Q: The target is ESAT-6-like protein, with the sequence: MNPAELDSAATVVTDLNGELRPVSDRAVKDADEASSSTAGWSVSGQLGQIADSWRGALTGLHRSMDGNADALRSTAGQHRGNEQLVAASMSQVG
The starting minibinder is: SSVLTDEGEAEKSIILDLVRALKRQRDSNGDIFPPPDDRKAFKRALRSGIELLRFIERIASPELAEDIREAIEILEDILAELES

Here is the predicted structure of the unmutated complex.
Amino acid sequence: MNPAELDSAATVVTDLNGELRPVSDRAVKDADEASSSTAGWSVSGQLGQIADSWRGALTGLHRSMDGNADALRSTAGQHRGNEQLVAASMSQVG
Amino acid sequence: SSVLTDEGEAEKSIILDLVRALKRQRDSNGDIFPPPDDRKAFKRALRSGIELLRFIERIASPELAEDIREAIEILEDILAELES
């Protein structure tokens, strides 16, 4: 995969992460509100646990997606640097 | 690629726990839902959760996506009962 393709893949991952964030934030917020609204019912504790667990897991997911995008961009930079070194070596030879 | 490894497994477990809790609430004495005054936030949480699950389903591995689709169907059935 060439550097441009790696950069494009990184952009796709970043865009997906940005699209996911408002949806995930809304789900966590609504679960919290449902837990508070259903106090005294057995489901209230479960809704609170879901909100807490989803908050942690989704924070991890967002971080993982950002890290994947950063890794793709770093690899693209390494490919460009190697290409420049190879091109410079060929110019010195010829 | 859309890889939801450890995070996807944790989210699947949380979803299944929610479904089991809702089924247990339903089965406890025949009146399966909170009183009508308390249902608004609960329905909203179901809708928001289904929307999140549909997003994750699109980017998940085939195996995780199948489990998520099954959970969505159960949550949609519960939501339909609340709205009837």

A: All structures and outcomes here are computed rather than measured, so real binding may differ.

Q: With the starting binder as the reference, what happens to binding if we go with R44H and F55Y?

A: Predicted binding gets much weaker. In the reference, binder Arg44 forms salt bridges with target Asp30 and Glu33, while binder Phe55 rests against target Glu19 and Leu20. Shorter, mostly uncharged histidine is a poor partner for acids, and tyrosine adds a polar hydroxyl. However, the candidate cannot be placed reliably on the target, and neither mutation can be singled out.

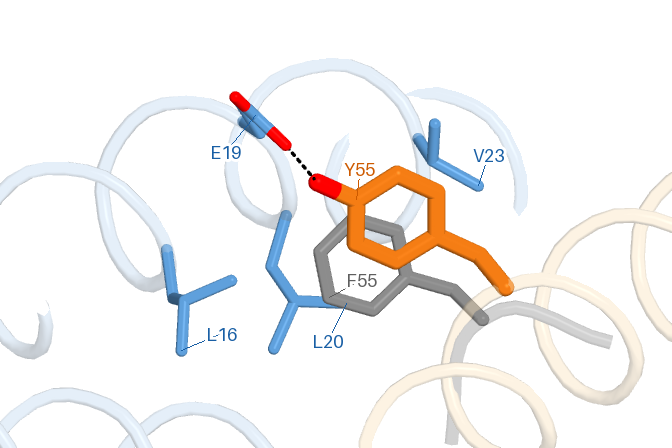
F55Y beside target Leu16, Glu19, Leu20 and Val23, with the old side chain gray, the new one orange and target residues blue. In every panel, a dashed line is a polar contact in that particular model; only those that persist from model to model count as bonds in the text.

Q: Would the S48E candidate bind better or worse than the reference?

A: Far worse, by prediction. Ser48, on the binder's second helix, fits against target Arg26, Ala27 and Asp30, hydrogen bonding to the last. Glutamate may be too long for this spot, though there is no dependable pose to confirm that.

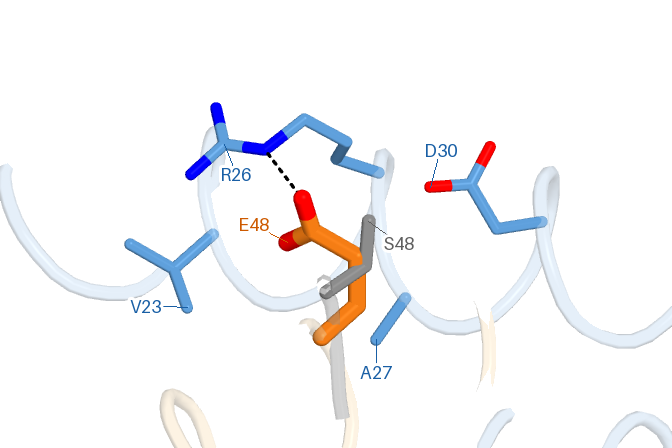
S48E with target Val23, Arg26, Ala27 and Asp30.

Q: Is binding preserved with P34Y?

A: Yes, it is predicted to be essentially preserved, and the reference stays. Binder loop residue Pro34 lies against target Thr38, whereas tyrosine finds no lasting partner. The binder shifts: its Gln25 loses a hydrogen bond to target Ser42, while its Glu11 reaches target Ser64, so gains may offset losses.

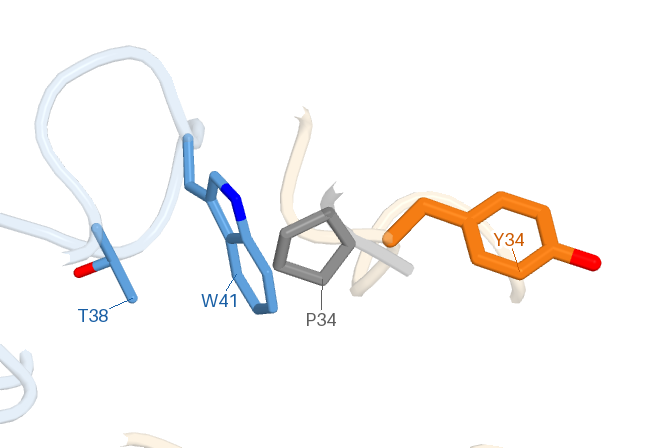
P34Y near target Thr38 and Trp41.

Q: Is D17T with L52F a gain, a loss or neutral for binding?

A: A predicted loss. Binder position 17, on the first helix, makes no stable contact either way. Leu52, on the binder's second helix, nestles among target Val23, Ser24, Ala27, Trp54 and Leu58. Phenylalanine reaches target Leu20 but gives up Val23 and Ala27. The ring may fit less well, although D17T could also contribute.

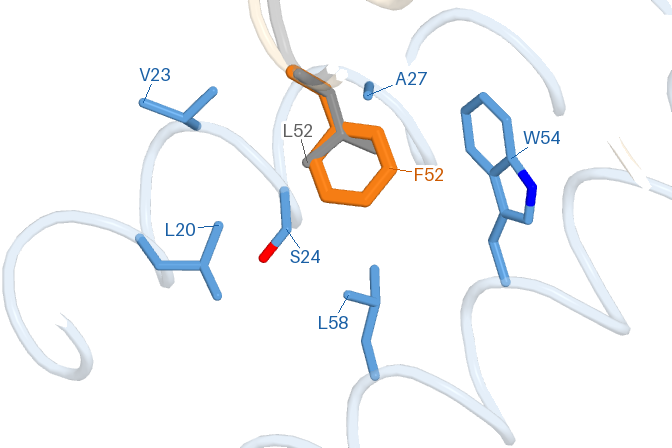
L52F among target Leu20, Val23, Ser24, Ala27, Trp54 and Leu58.

Q: Is A45F tolerated without loss of affinity?

A: Yes, and predicted affinity even improves. Ala45, on the binder's second helix, touches only target Asp30. Phenylalanine keeps that contact and extends to target Ala31, Leu47, Ile50 and Trp54, apparently filling a hydrophobic space that a methyl group leaves open. This candidate becomes the reference.

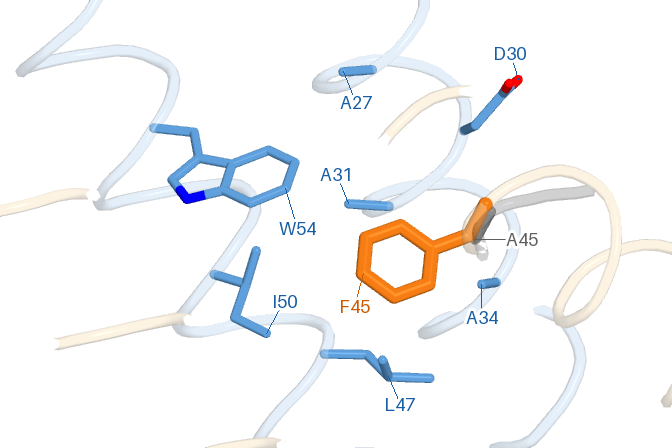
A45F with target Asp30, Ala31, Leu47, Ile50 and Trp54.

Q: Do I14W and F55Y together hurt or help binding?

A: Neither, in the prediction, so they are not kept. On the binder's first helix, Ile14 meets target Ile50, Ser53 and Trp54; tryptophan instead covers Trp54, Ala57 and Leu58, with a backbone hydrogen bond to Trp54. Binder Tyr55 keeps target Leu20 but trades Leu16 and Glu19 for Val23. The packing seems rearranged without net benefit.

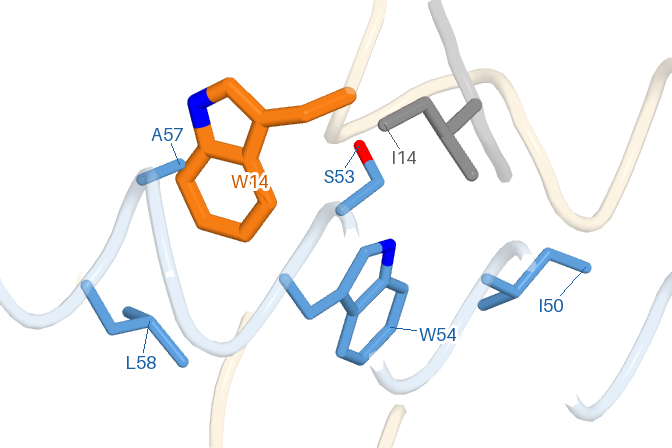
I14W beside target Ile50, Ser53, Trp54, Ala57 and Leu58.

Q: What happens to binding if we go with D38R?

A: Nothing really; computed binding is roughly unchanged, and the reference stands. Binder loop residue Asp38 only grazes target Ser37 and Thr38. The longer arginine hydrogen bonds to the backbone of target Ala39, but contacts with target Leu61 and Leu16 lapse elsewhere, perhaps cancelling the benefit.

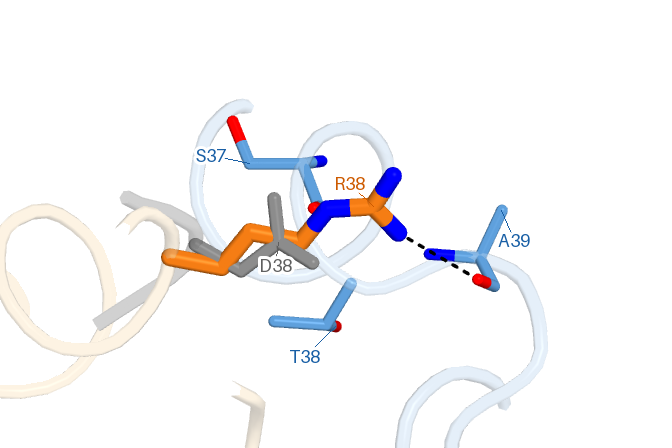
D38R near target Ser37, Thr38 and Ala39.

Q: Would a candidate with I15W and R44M bind better or worse?

A: It is expected to bind worse than the reference. Binder position 15, on the first helix, contacts target Trp54 with either side chain, so the added bulk brings no new partner. Binder Met44 is uncharged and loses the salt bridges to target Asp30 and Glu33. Either mutation, or both, could be responsible.

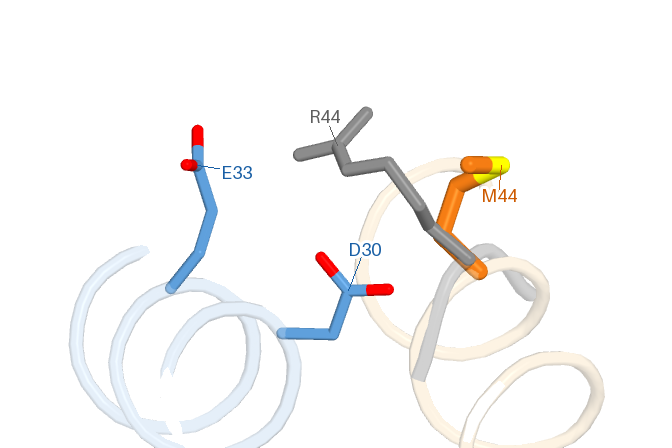
R44M opposite target Asp30 and Glu33.

Q: Is binding preserved with G49E and L52F?

A: No, predicted binding is greatly reduced. Gly49, on the binder's second helix, lies just within reach of target Ala27 and Trp54. Glutamate puts a charge against that tryptophan, where shedding water may be costly. Binder Phe52 again exchanges target Ala27 for Leu20. The drop is steeper than with the earlier L52F pairing, which casts suspicion on G49E without isolating it.

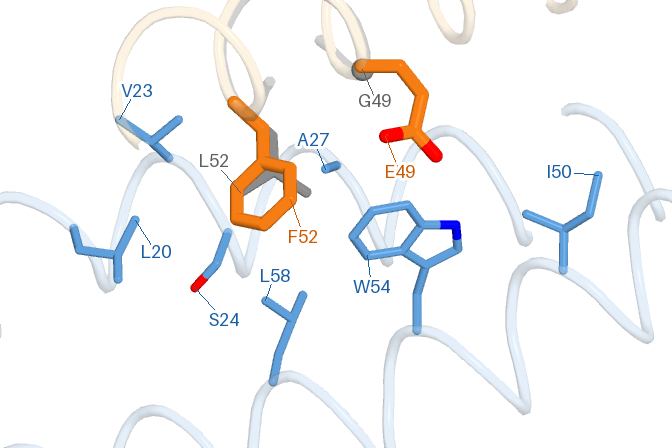
G49E and L52F with target Leu20, Val23, Ala27, Trp54 and Leu58.

Q: How would you label L18G with D38R: gain, loss or neutral?

A: A large predicted gain, making this the new reference. Leu18, on the binder's first helix, presses against target Gln46, Leu47 and Ile50, while glycine makes only glancing contact. Binder Arg38 now lies against target Trp41 and hydrogen bonds to the backbone of Ser37. Elsewhere, binder Leu4 gains target Leu16, and binder Glu11 gains target Ala57 and Gly60.

Since D38R alone is neutral, L18G appears necessary, by itself or in combination. Removing leucine may let the helix settle differently against the target.

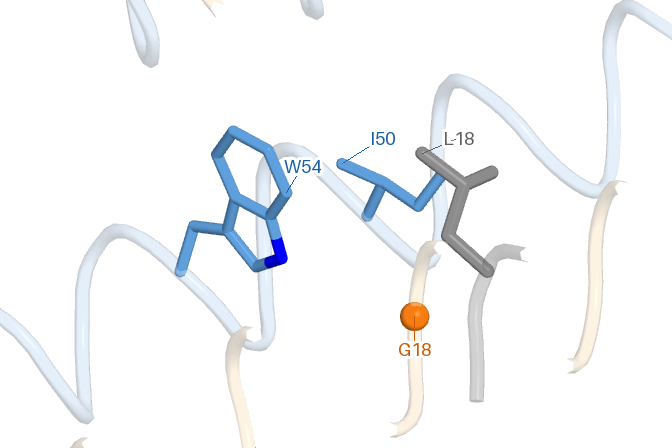
L18G near target Ile50 and Trp54, with the old binder laid onto the new pose.

Q: Is A41G tolerated without loss of affinity?

A: Yes, with modelled affinity about the same, so the reference stays. Ala41, on the binder's second helix, merely brushes target Asp30, Glu33, Ala34 and Ser37. Glycine is similarly peripheral, suggesting that the methyl group contributes little.

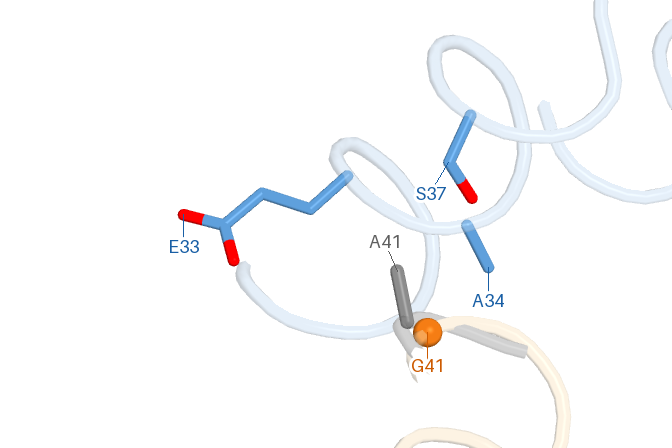
A41G beside target Glu33, Ala34 and Ser37.

Q: Do P35I and F45D hurt or help binding?

A: They hurt predicted binding severely. In the reference, binder loop residue Pro35 rests on target Trp41, and binder Phe45 sits against target Leu47, Ile50 and Trp54, beside Asp30. Aspartate would bring a negative charge to a greasy site next to another acid. That is a plausible cause, but the candidate has no trustworthy pose, and P35I may share the blame.

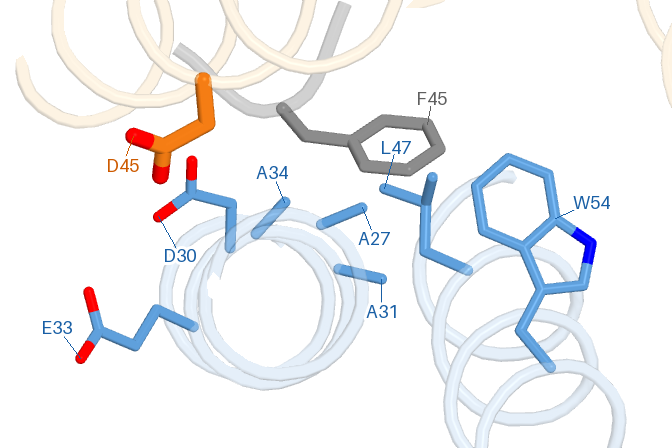
F45D laid onto the earlier design's pose, near target Asp30, Ala31, Leu47 and Trp54.

Q: What happens to binding with E11D and S48D?

A: Little changes in the prediction, and neither is kept. On the binder's first helix, the shorter Asp11 retains target Ala57 and Gly60 but loses Leu61. Binder Asp48 replaces serine's hydrogen bond to target Asp30 with a salt bridge to target Arg26. It also sits near Asp30's negative charge, so attraction and repulsion may balance.

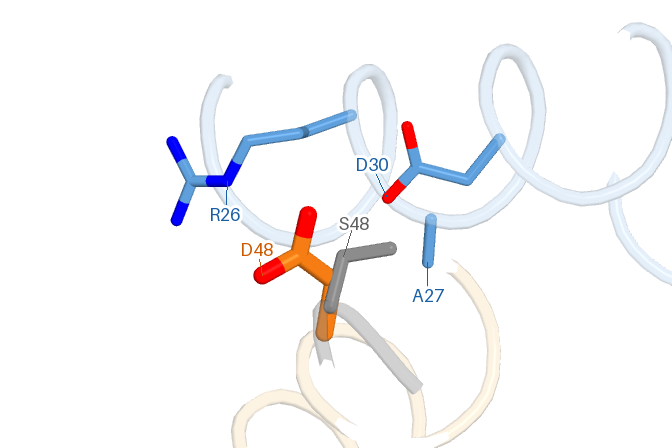
S48D with target Arg26, Ala27 and Asp30.

Q: Would P35A with F55S bind better or worse than the reference?

A: Neither; expected binding is about the same, and the reference holds. Binder Ala35 still meets target Trp41, as proline does. Binder Ser55 gives up the ring's packing against target Leu16, Glu19 and Leu20, only skimming Leu20 and Val23. The contacts do not explain why this costs so little.

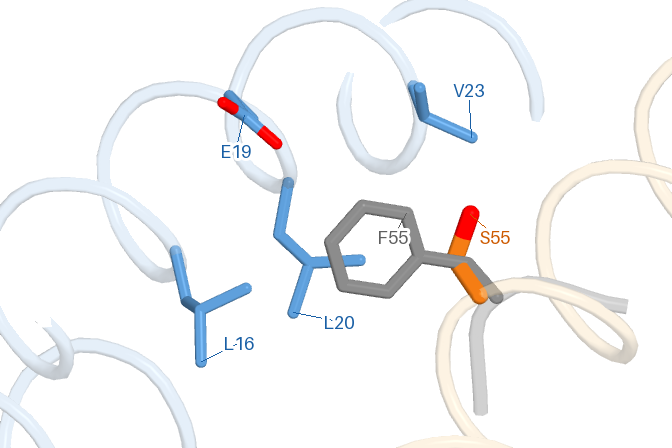
F55S beside target Leu16, Glu19, Leu20 and Val23.

Q: Is binding preserved in the R44N candidate?

A: Yes, essentially preserved by prediction, with no change of reference. Binder Asn44 scarcely reaches target Asp30, and arginine's salt bridges to Asp30 and Glu33 disappear. They seem dispensable here, perhaps because water competes for the charges. This cautions against blaming position 44 alone for the earlier paired losses.

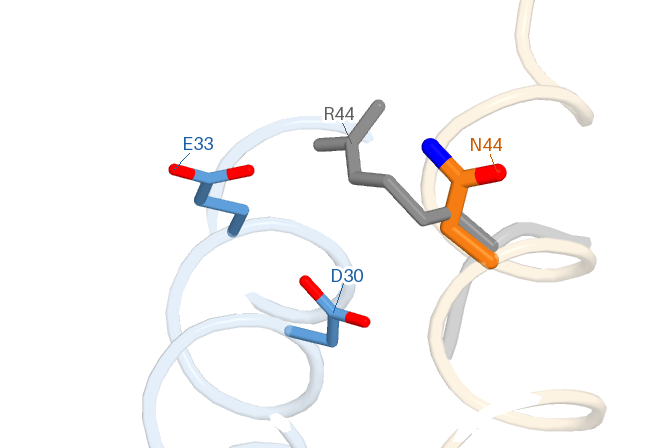
R44N opposite target Asp30 and Glu33.

Q: Is L52I a gain, a loss or neutral?

A: Neutral, as computed, so leucine stays. Binder Ile52 keeps leucine's contacts with target Val23, Ser24, Ala27, Trp54 and Leu58, and adds Leu20. An aliphatic side chain of the same size seems to suit this largely nonpolar patch equally well.

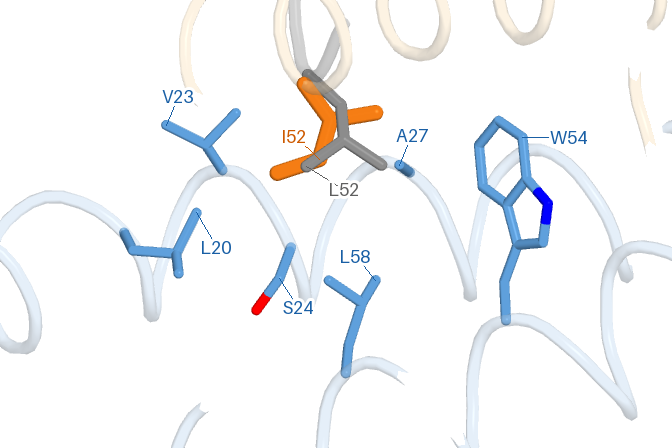
L52I among target Leu20, Val23, Ser24, Ala27, Trp54 and Leu58.

Q: Are G18R and R38K tolerated without loss of affinity?

A: Yes, predicted affinity is roughly unchanged, and the reference remains. Where glycine hardly makes contact, binder Arg18 hydrogen bonds to target Gln46 and Gln49 and lies along Ser53 and Trp54. Binder Lys38 loses arginine's hydrogen bond to target Ser37 and most of its contact with Trp41. These effects may offset each other, but position 18 evidently need not be tiny.

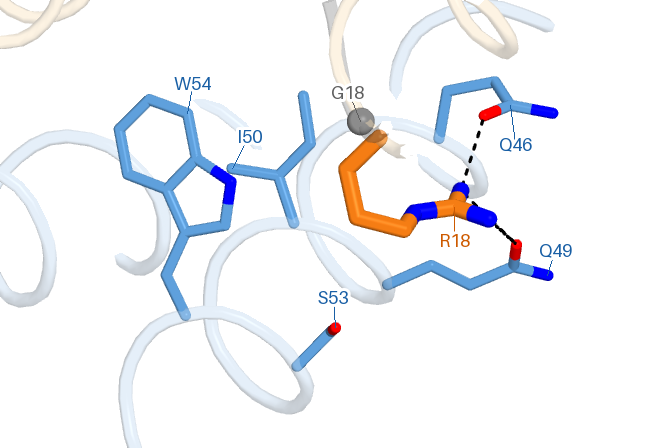
G18R with target Gln46, Gln49, Ile50, Ser53 and Trp54.

Q: Do L4Y and Q25T hurt or help binding?

A: Neither, according to the prediction, and they are not carried forward. Binder loop residue Leu4 touches target Val13, Leu16 and Met65, whereas tyrosine has no consistent contact. On the binder's first helix, Thr25 rests against target Ser42 in place of glutamine's hydrogen bond to its backbone. Binder Ile59 picks up target Met65, possibly compensating.

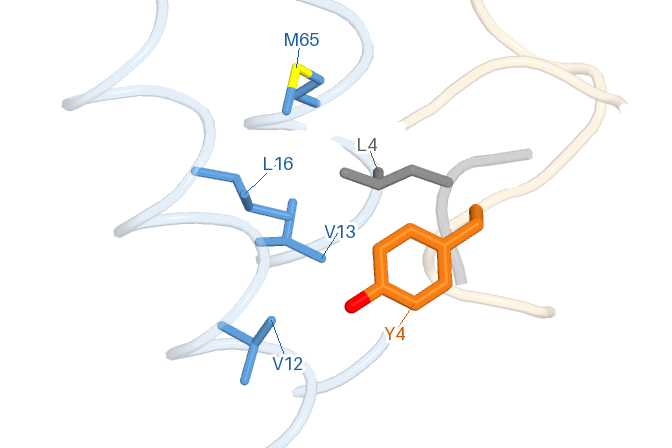
L4Y near target Val12, Val13, Leu16 and Met65.

Q: Which design is best overall?

A: The one carrying A45F, L18G and D38R, which has a confidently modelled interface and is predicted to bind far better than the start.
Its sequence is: SSVLTDEGEAEKSIILDGVRALKRQRDSNGDIFPPPDRRKAFKRFLRSGIELLRFIERIASPELAEDIREAIEILEDILAELES

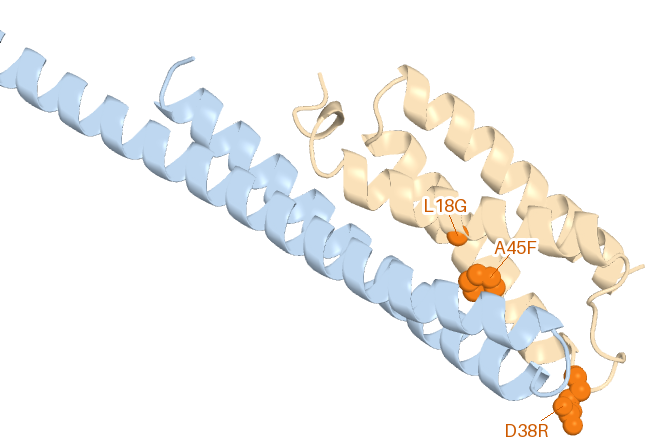
The final complex, with the target pale blue, the binder pale orange and the side chains that differ from the start as orange spheres.

Q: What does this target want from a binder?

A: The predictions favor hydrophobic packing around target Trp54. Binder Phe45, which also reaches target Leu47 and Ile50, is the only improvement traced to a single mutation. Leucine or isoleucine at binder position 52 covers the neighboring patch around target Val23 and Leu58, while binder Ile15 and Val19 meet Trp54 from the first helix.

They also favor glycine over leucine at binder position 18, paired with Arg38 against target Ser37 and Trp41, although Arg18 with Lys38 does about as well. Binder position 48 suits a short polar side chain, serine or aspartate, near target Arg26 and Asp30. Binder positions 41, 44 and 55 accept smaller residues in the best design.

The predictions argue against glutamate at binder position 48. With less certainty, because each comes with another mutation, they also disfavor acids at 45 or 49 and bulky rings at 15 or 52, all binder positions that face target Trp54.